Researcher: Which proteins are we discussing, and how does the starting design sit?

Modeller: The target is a DUF167 domain-containing protein from unclassified Thermoplasmatales, and the binder is a nanobody. Residue numbers run sequentially along each chain shown.

Target sequence: MKIDVIVRHGDRPVEEIEGKVVVFTNEKRKNNRANVDVIRQLAKYYSVSISNIRIVAGATRPKKTIEIVM

Starting nanobody: QVQLQESGGGSVQAGGSLRLSCVASGSISNIYAIDWYRQAPGKQRELVAGITSGGRTIYGDFVKGRFTISRDNAKNTVYLQMDSLKPEDTAVYYCAALEVLGGNGYKVYWGHGTQVTVSS

In silico complex, binder last:
């Protein structure tokens, strides 16, 4: 399954806003920490293993495509 | 290479408490987070709680304040205090370490798991 998410700055739980999944992070993008934080939050949100989630597009941009193996 | 060893599992009656430990060893300098997952029979692993190297915590919604994650940096150990246990908490509990790699990569290391059984 592939989904698009929007990453924004903030300290809020993942939520759906106007039909889009929005992930909030305070991590800076250096050292790939923001992307790891995003994946951890999505694993929580979808109740799946972190090993079943990866970023397949948009790794350096706010709009990302996520693959989830359910 | 990172090695993770869970301990502290066991059998308790509903309403009881357990404290799980996850000891990390090996090449751990780039570990961003150590998280606890659980897996009940026939289900996928799901996040229970996690803690970053900076101390930020996250909890699964089903936890509802019953569990507390903490860490001891001197021992490279993450603890999960589980209170008010319910039969539905019965699962194998795994710790996972998330290593940040270059080039937008990361790697997940898993422990072998520790069984938690909660009887009514």
């Amino acid at each position: 399954m592939k989904i698009d998410v929007i990453v924004r700055h903030g300290d809020r739980p993942v939520e759906e806003i106007e039909g889009k999944v929005v992930v909030f992070t305070n991590e800076k993008r250096k050292n790939n920490r923001a992307n790891v934080d995003v994946i951890r939050q999505l694993a929580k949100y979808y109740s799946v293993s972190i090993s079943n989630i990866r970023i397949v597009a948009g790794a350096t941009r706010p709009k990302k495509t996520i693959e989830i193996v359910m | 290479q990172v090695q993770l060893q869970e301990s502290g599992g066991g059998s308790v009656q509903a309403g009881g408490s357990l404290r799980l430990s996850c000891v990390a060893s090996g090449s751990i300098s780039n570990i961003y987070a150590i998280d606890w997952y659980r897996q009940a029979p026939g289900k996928q692993r799901e996040l229970v709680a996690g803690i970053t190297s900076g101390g930020r915590t996250i909890y699964g919604d089903f936890v509802k304040g019953r569990f507390t994650i903490s860490r001891d940096n001197a021992k490279n150990t993450v603890y999960l205090q589980m209170d008010s246990l319910k039969p539905e908490d019965t699962a194998v509990y795994y710790c996972a370490a998330l290593e940040v790699l270059g080039g937008n990569g990361y790697k997940v290391y898993w422990g072998h798991g520790t069984q938690v059984t909660v009887s009514s």

The structures here, and every gain, loss or tie, are computational estimates, not measurements. In the starting model, the nanobody covers a target helix running from R33 to K44 and the loops beside it. Binder Y32, in CDR1, lies over the target's E27, R33, V36, D37 and R40. Charge pairs surround it: binder D35 with target R40, R56 with D37, and D61 with K44. From CDR3, L98 and Y106 reach the target's V36, while N104 and G105 hold N32 through their backbones. Framework residues Y37 and W110 cover the target's I50.

Researcher: Tell me plainly whether the double mutant T52→W (CDR2) with L101→T (CDR3) helps or harms the binder's binding.

Modeller: Harms, by a large margin in the predictions, so the start remains the running best. Beforehand, T52 only brushes the target's R40 and L101 only brushes N32. Afterwards, the model is too uncertain to show where either new side chain rests. The contacts therefore don't explain the drop, and neither substitution can be singled out.

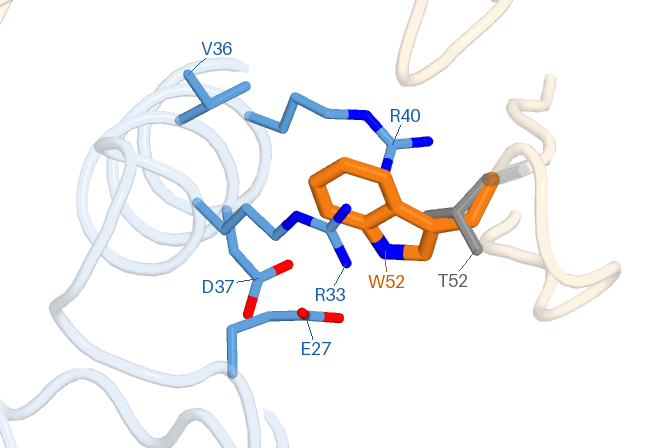
Close-up of T52→W, with the old side chain gray, the new one orange and target residues E27, R33, V36, D37 and R40 blue. These views use one predicted model apiece and draw its polar contacts as dashes; the discussion ignores those that don't recur across predictions.

Researcher: If it isn't too much trouble, could you let me know whether V100→S, in CDR3, is likely to hurt the interaction with the target?

Modeller: Yes, it likely hurts it, and the start stays the running best. V100 rests against the target's N32. S100 instead hydrogen-bonds to the backbone of N31. The small polar side chain probably gives up more greasy contact than its new bond repays.

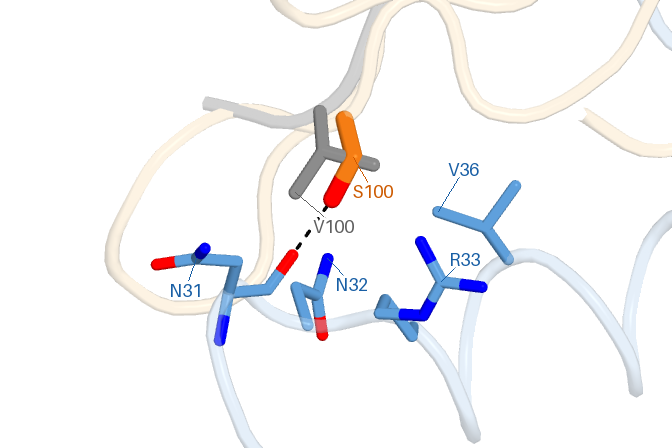
Close-up of V100→S with target residues N31, N32, R33 and V36.

Researcher: True or false: I51→L, in CDR2, would boost the binder's affinity for the target.

Modeller: False; predicted affinity stays about level, and the running best is unchanged. I51 just grazes the target's R40, and L51 does the same. The two side chains are equally greasy and similar in size, which likely explains why so little changes.

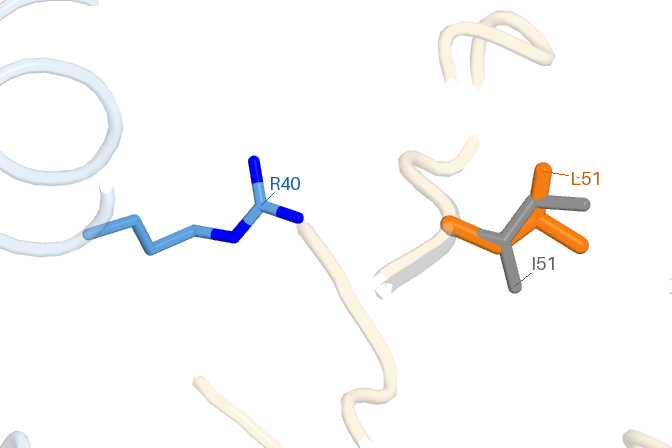
Close-up of I51→L with target residue R40.

Researcher: Next is a double mutant, R56→L in CDR2 and Y106→E in CDR3. Does it help or harm binding?

Modeller: Harms, and the predicted loss is large; the start is still the running best. R56 has a salt bridge with the target's D37, whereas L56 finds no steady partner. Y106 packs on V36 and I39 and hydrogen-bonds to the backbone of I53; E106 keeps only I39. Binder W110 also lets go of the target's I50. Leucine cannot replace arginine's charge, a plausible part of the loss, but the pair leaves the blame unassigned.

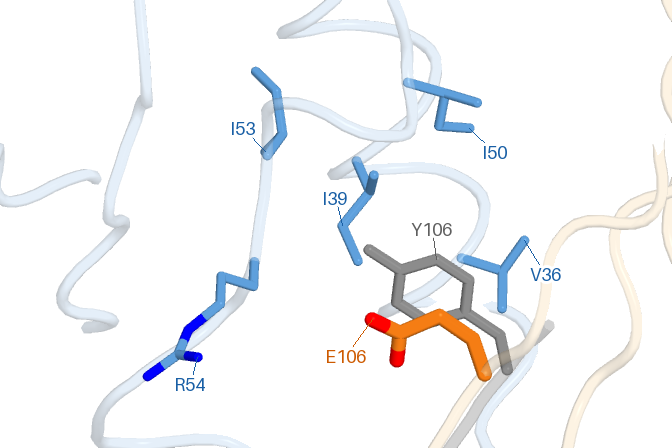
Close-up of Y106→E with target residues V36, I39, I50, I53 and R54.

Researcher: Could you say whether Y32→E in CDR1, combined with G50→Y in CDR2, is likely to hurt the interaction?

Modeller: Yes, it is expected to hurt it badly, so the start is kept. Y32 spreads over five target residues and hydrogen-bonds to E27. E32 forms a salt bridge with R33 and touches V36, but leaves E27, D37 and R40. Y50 does pack on R40, which G50 merely brushes. One likely problem is the new negative charge so near the target's acidic E27 and D37, though the mutant doesn't separate the two substitutions.

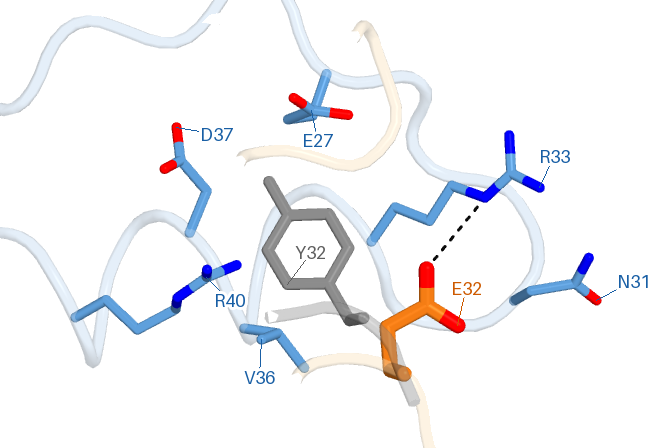
Close-up of Y32→E with target residues E27, N31, R33, V36, D37 and R40.

Researcher: True or false: S53→F in CDR2 together with L98→F in CDR3 would boost the binder's affinity.

Modeller: False; predicted affinity goes down, and the running best stands. S53 barely meets the target's R33, and F53 has no steady contact at all. F98 still packs on V36, R40 and I50, just as L98 does. Elsewhere, binder W110 loses its hydrogen bond to the target's S51. That may contribute, but the contacts don't show which substitution is responsible.

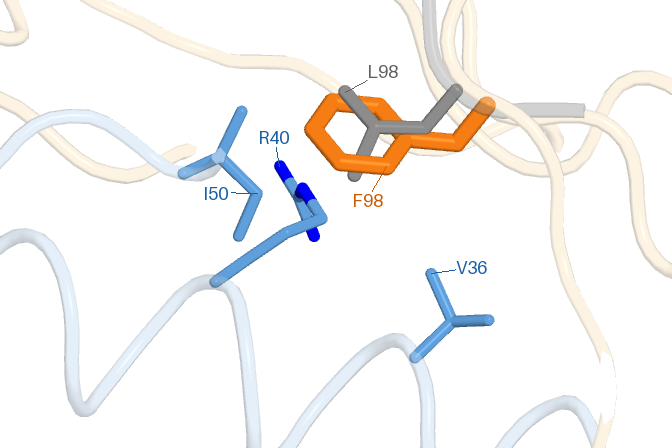
Close-up of L98→F with target residues V36, R40 and I50.

Researcher: Tell me plainly about Y32→G in CDR1, made alone: help or harm?

Modeller: Harm, according to the predictions, and the start remains the running best. The tyrosine's broad contact and its hydrogen bond to the target's E27 disappear; G32 only skims R33 and V36. Binder S29 and I31 gain backbone hydrogen bonds to R33, and G50 gains one to R40. Those probably don't make up for the missing aromatic side chain.

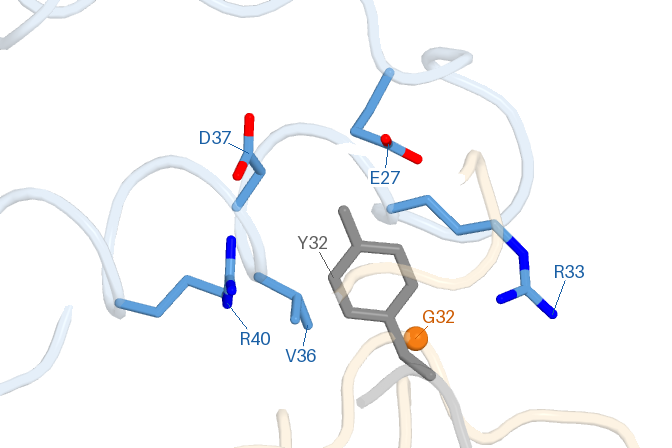
Close-up of Y32→G with target residues E27, R33, V36, D37 and R40.

Researcher: And Y106→V, in CDR3: is it likely to hurt the interaction with the target?

Modeller: Yes, a loss is predicted, and the start is retained. V106 still packs on the target's V36 but no longer reaches I39, and the hydrogen bond to the backbone of I53 is gone. Valine is greasy enough for V36, yet it is smaller than tyrosine and has no hydroxyl, which likely accounts for the weaker result.

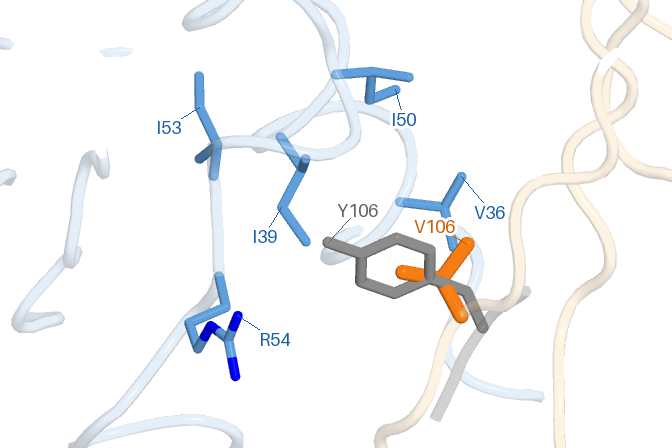
Close-up of Y106→V with target residues V36, I39, I50, I53 and R54.

Researcher: True or false: N104→H, in CDR3, would raise the binder's affinity.

Modeller: False; it is predicted to stay roughly where it is, and the running best doesn't change. The backbone of residue 104 keeps its hydrogen bond to the target's N32 in both versions. H104 also keeps the contact with A59 and adds T60. The shared backbone bond may be why the swap is tolerated, with the extra contact bringing no clear gain.

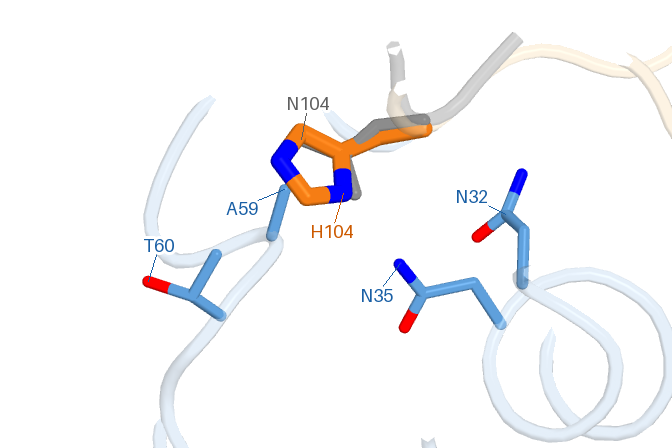
Close-up of N104→H with target residues N32, N35, A59 and T60.

Researcher: Does the double mutant Y32→W in CDR1 and V108→I in CDR3 help the binder's binding, or harm it?

Modeller: Neither, really; the prediction is a near tie, and the start is kept. W32 covers the same five target residues as Y32 but lacks the hydrogen bond to E27. Binder R56 now forms a salt bridge with that E27. I108 packs on I50, as V108 does. Keeping a large aromatic at 32 probably preserves much of the interface, although the paired substitutions could hide opposing effects.

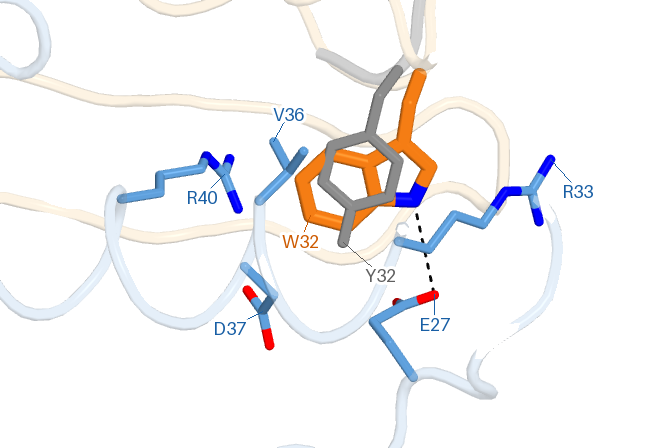
Close-up of Y32→W with target residues E27, R33, V36, D37 and R40.

Researcher: Would Y59→R in CDR2, paired with Y106→S in CDR3, be likely to hurt the interaction?

Modeller: Yes, it probably weakens it, and the start is still the running best. The backbone at R59 gains a hydrogen bond to the target's K44, which Y59 only brushes. S106 merely grazes N32, V36 and I39, and the bond to the backbone of I53 is lost. Serine is likely too small to fill tyrosine's place, but the pair doesn't prove that this causes the drop.

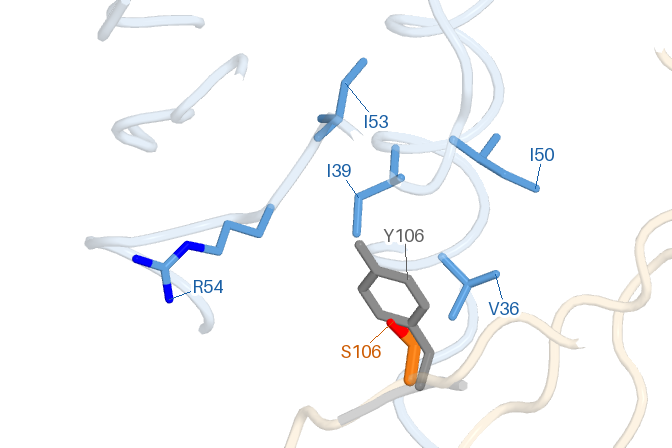
Close-up of Y106→S with target residues V36, I39, I50, I53 and R54.

Researcher: True or false: A33→G, in CDR1, would boost affinity for the target.

Modeller: False; predicted affinity falls, and the running best holds. A33 packs on the target's R40, while G33 has no steady contact. Binder L98 also loses its hold on R40, although G50 gains a backbone hydrogen bond there. Even one missing methyl group seems to matter, perhaps because it is part of the packing around R40.

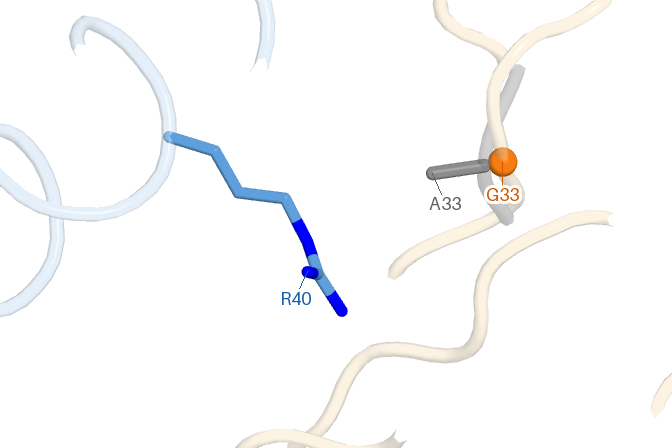
Close-up of A33→G with target residue R40.

Researcher: Tell me plainly whether D35→N, in CDR1, helps or harms binding.

Modeller: Harms, with a large predicted loss; the start stays in place. D35 has a salt bridge with the target's R40. Asparagine is close in size but uncharged, so it cannot form that charge pair, the likeliest reason for the drop. The mutant's own model is too uncertain to show what N35 does instead.

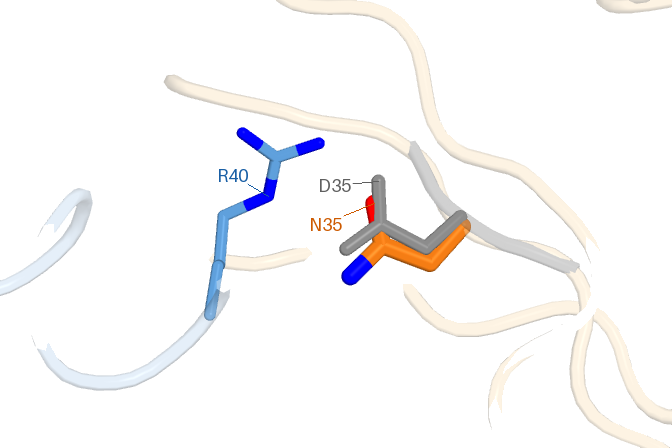
D35→N laid onto the earlier design's pose, with target residue R40.

Researcher: Could you tell me whether V100→L, in CDR3, is likely to hurt the interaction?

Modeller: No, it should actually help, and this mutant becomes the running best. V100 packs on the target's N32; L100 packs on R33 and V36. Binder R56 also gains a salt bridge with E27. Leucine's longer greasy side chain probably makes better use of this surface.

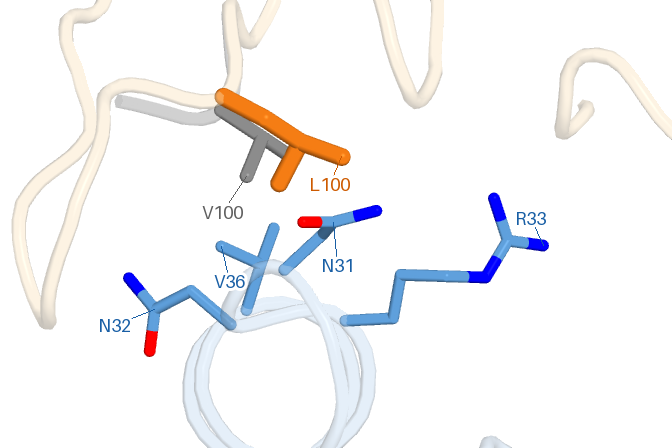
Close-up of V100→L with target residues N31, N32, R33 and V36.

Researcher: With L100 in place, true or false: I58→L, in CDR2, would boost affinity.

Modeller: True, predicted affinity goes up, and L58 joins L100 in the running best. In the preceding model I58 barely reaches the target's R40. L58 packs on both R40 and K44. Leucine's different branching may let it lie better along those long side chains.

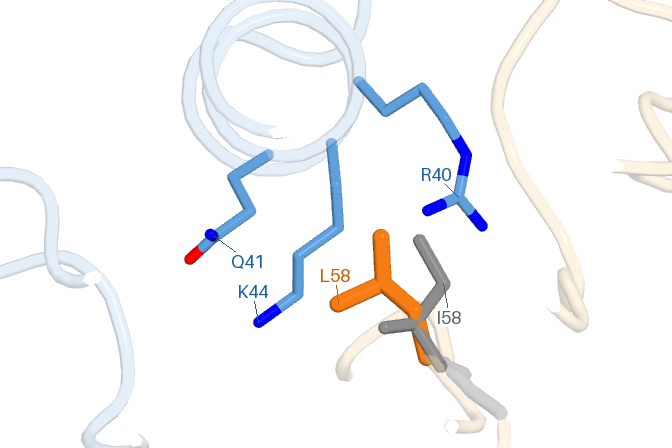
Close-up of I58→L with target residues R40, Q41 and K44.

Researcher: On that background, do S53→D and R56→K, both in CDR2, help or harm binding together?

Modeller: They help, in the predictions, and both are carried forward. S53 barely touches the target's R33, whereas D53 forms a salt bridge with it. R56 pairs with D37; K56 pairs with D11 instead. The added acid facing R33 is a likely contributor, but the gain belongs to the pair.

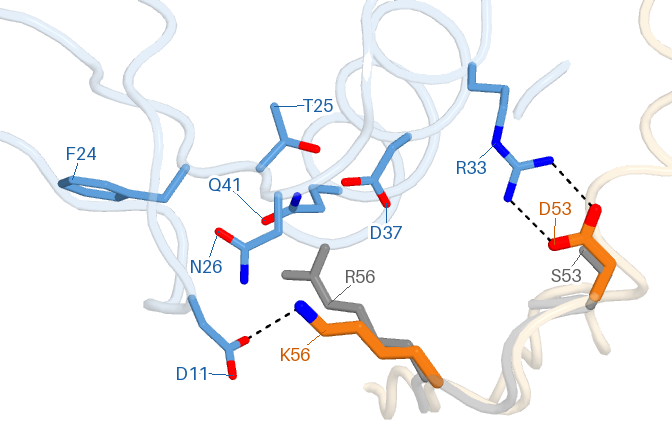
Close-up of S53→D and R56→K with target residues D11, F24, T25, N26, R33, D37 and Q41.

Researcher: Which design is the overall best?

Modeller: The one carrying V100→L, I58→L, S53→D and R56→K, which is predicted to be far better than the start.

Final nanobody: QVQLQESGGGSVQAGGSLRLSCVASGSISNIYAIDWYRQAPGKQRELVAGITDGGKTLYGDFVKGRFTISRDNAKNTVYLQMDSLKPEDTAVYYCAALELLGGNGYKVYWGHGTQVTVSS

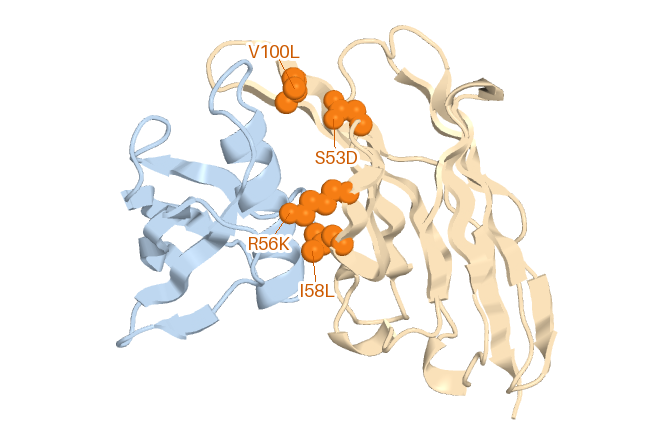
The whole final complex, target pale blue and binder pale orange, with side chains that differ from the start as orange spheres.

Researcher: So what does this target want from a binder?

Modeller: The predictions favor a large aromatic at 32, over the target's E27, R33, V36, D37 and R40; glycine loses there, and glutamate fares badly in a pair. They favor an acid at 35 for R40, and at least alanine at 33. Position 100 wants a greasy side chain, with leucine ahead of valine and serine behind both. Leucine also suits 58, beside R40 and K44. Tyrosine is the best choice seen at 106, since valine loses alone and serine and glutamate lose in pairs.

For charge, match the patches: an acid at 53 facing R33, and a basic residue at 56 facing the target's acids. That advice is more tentative, because those positions were only changed in pairs. Avoid removing the charge at 35 or shrinking the side chains at 32, 100 and 106. Whether any of these designs really binds remains unknown.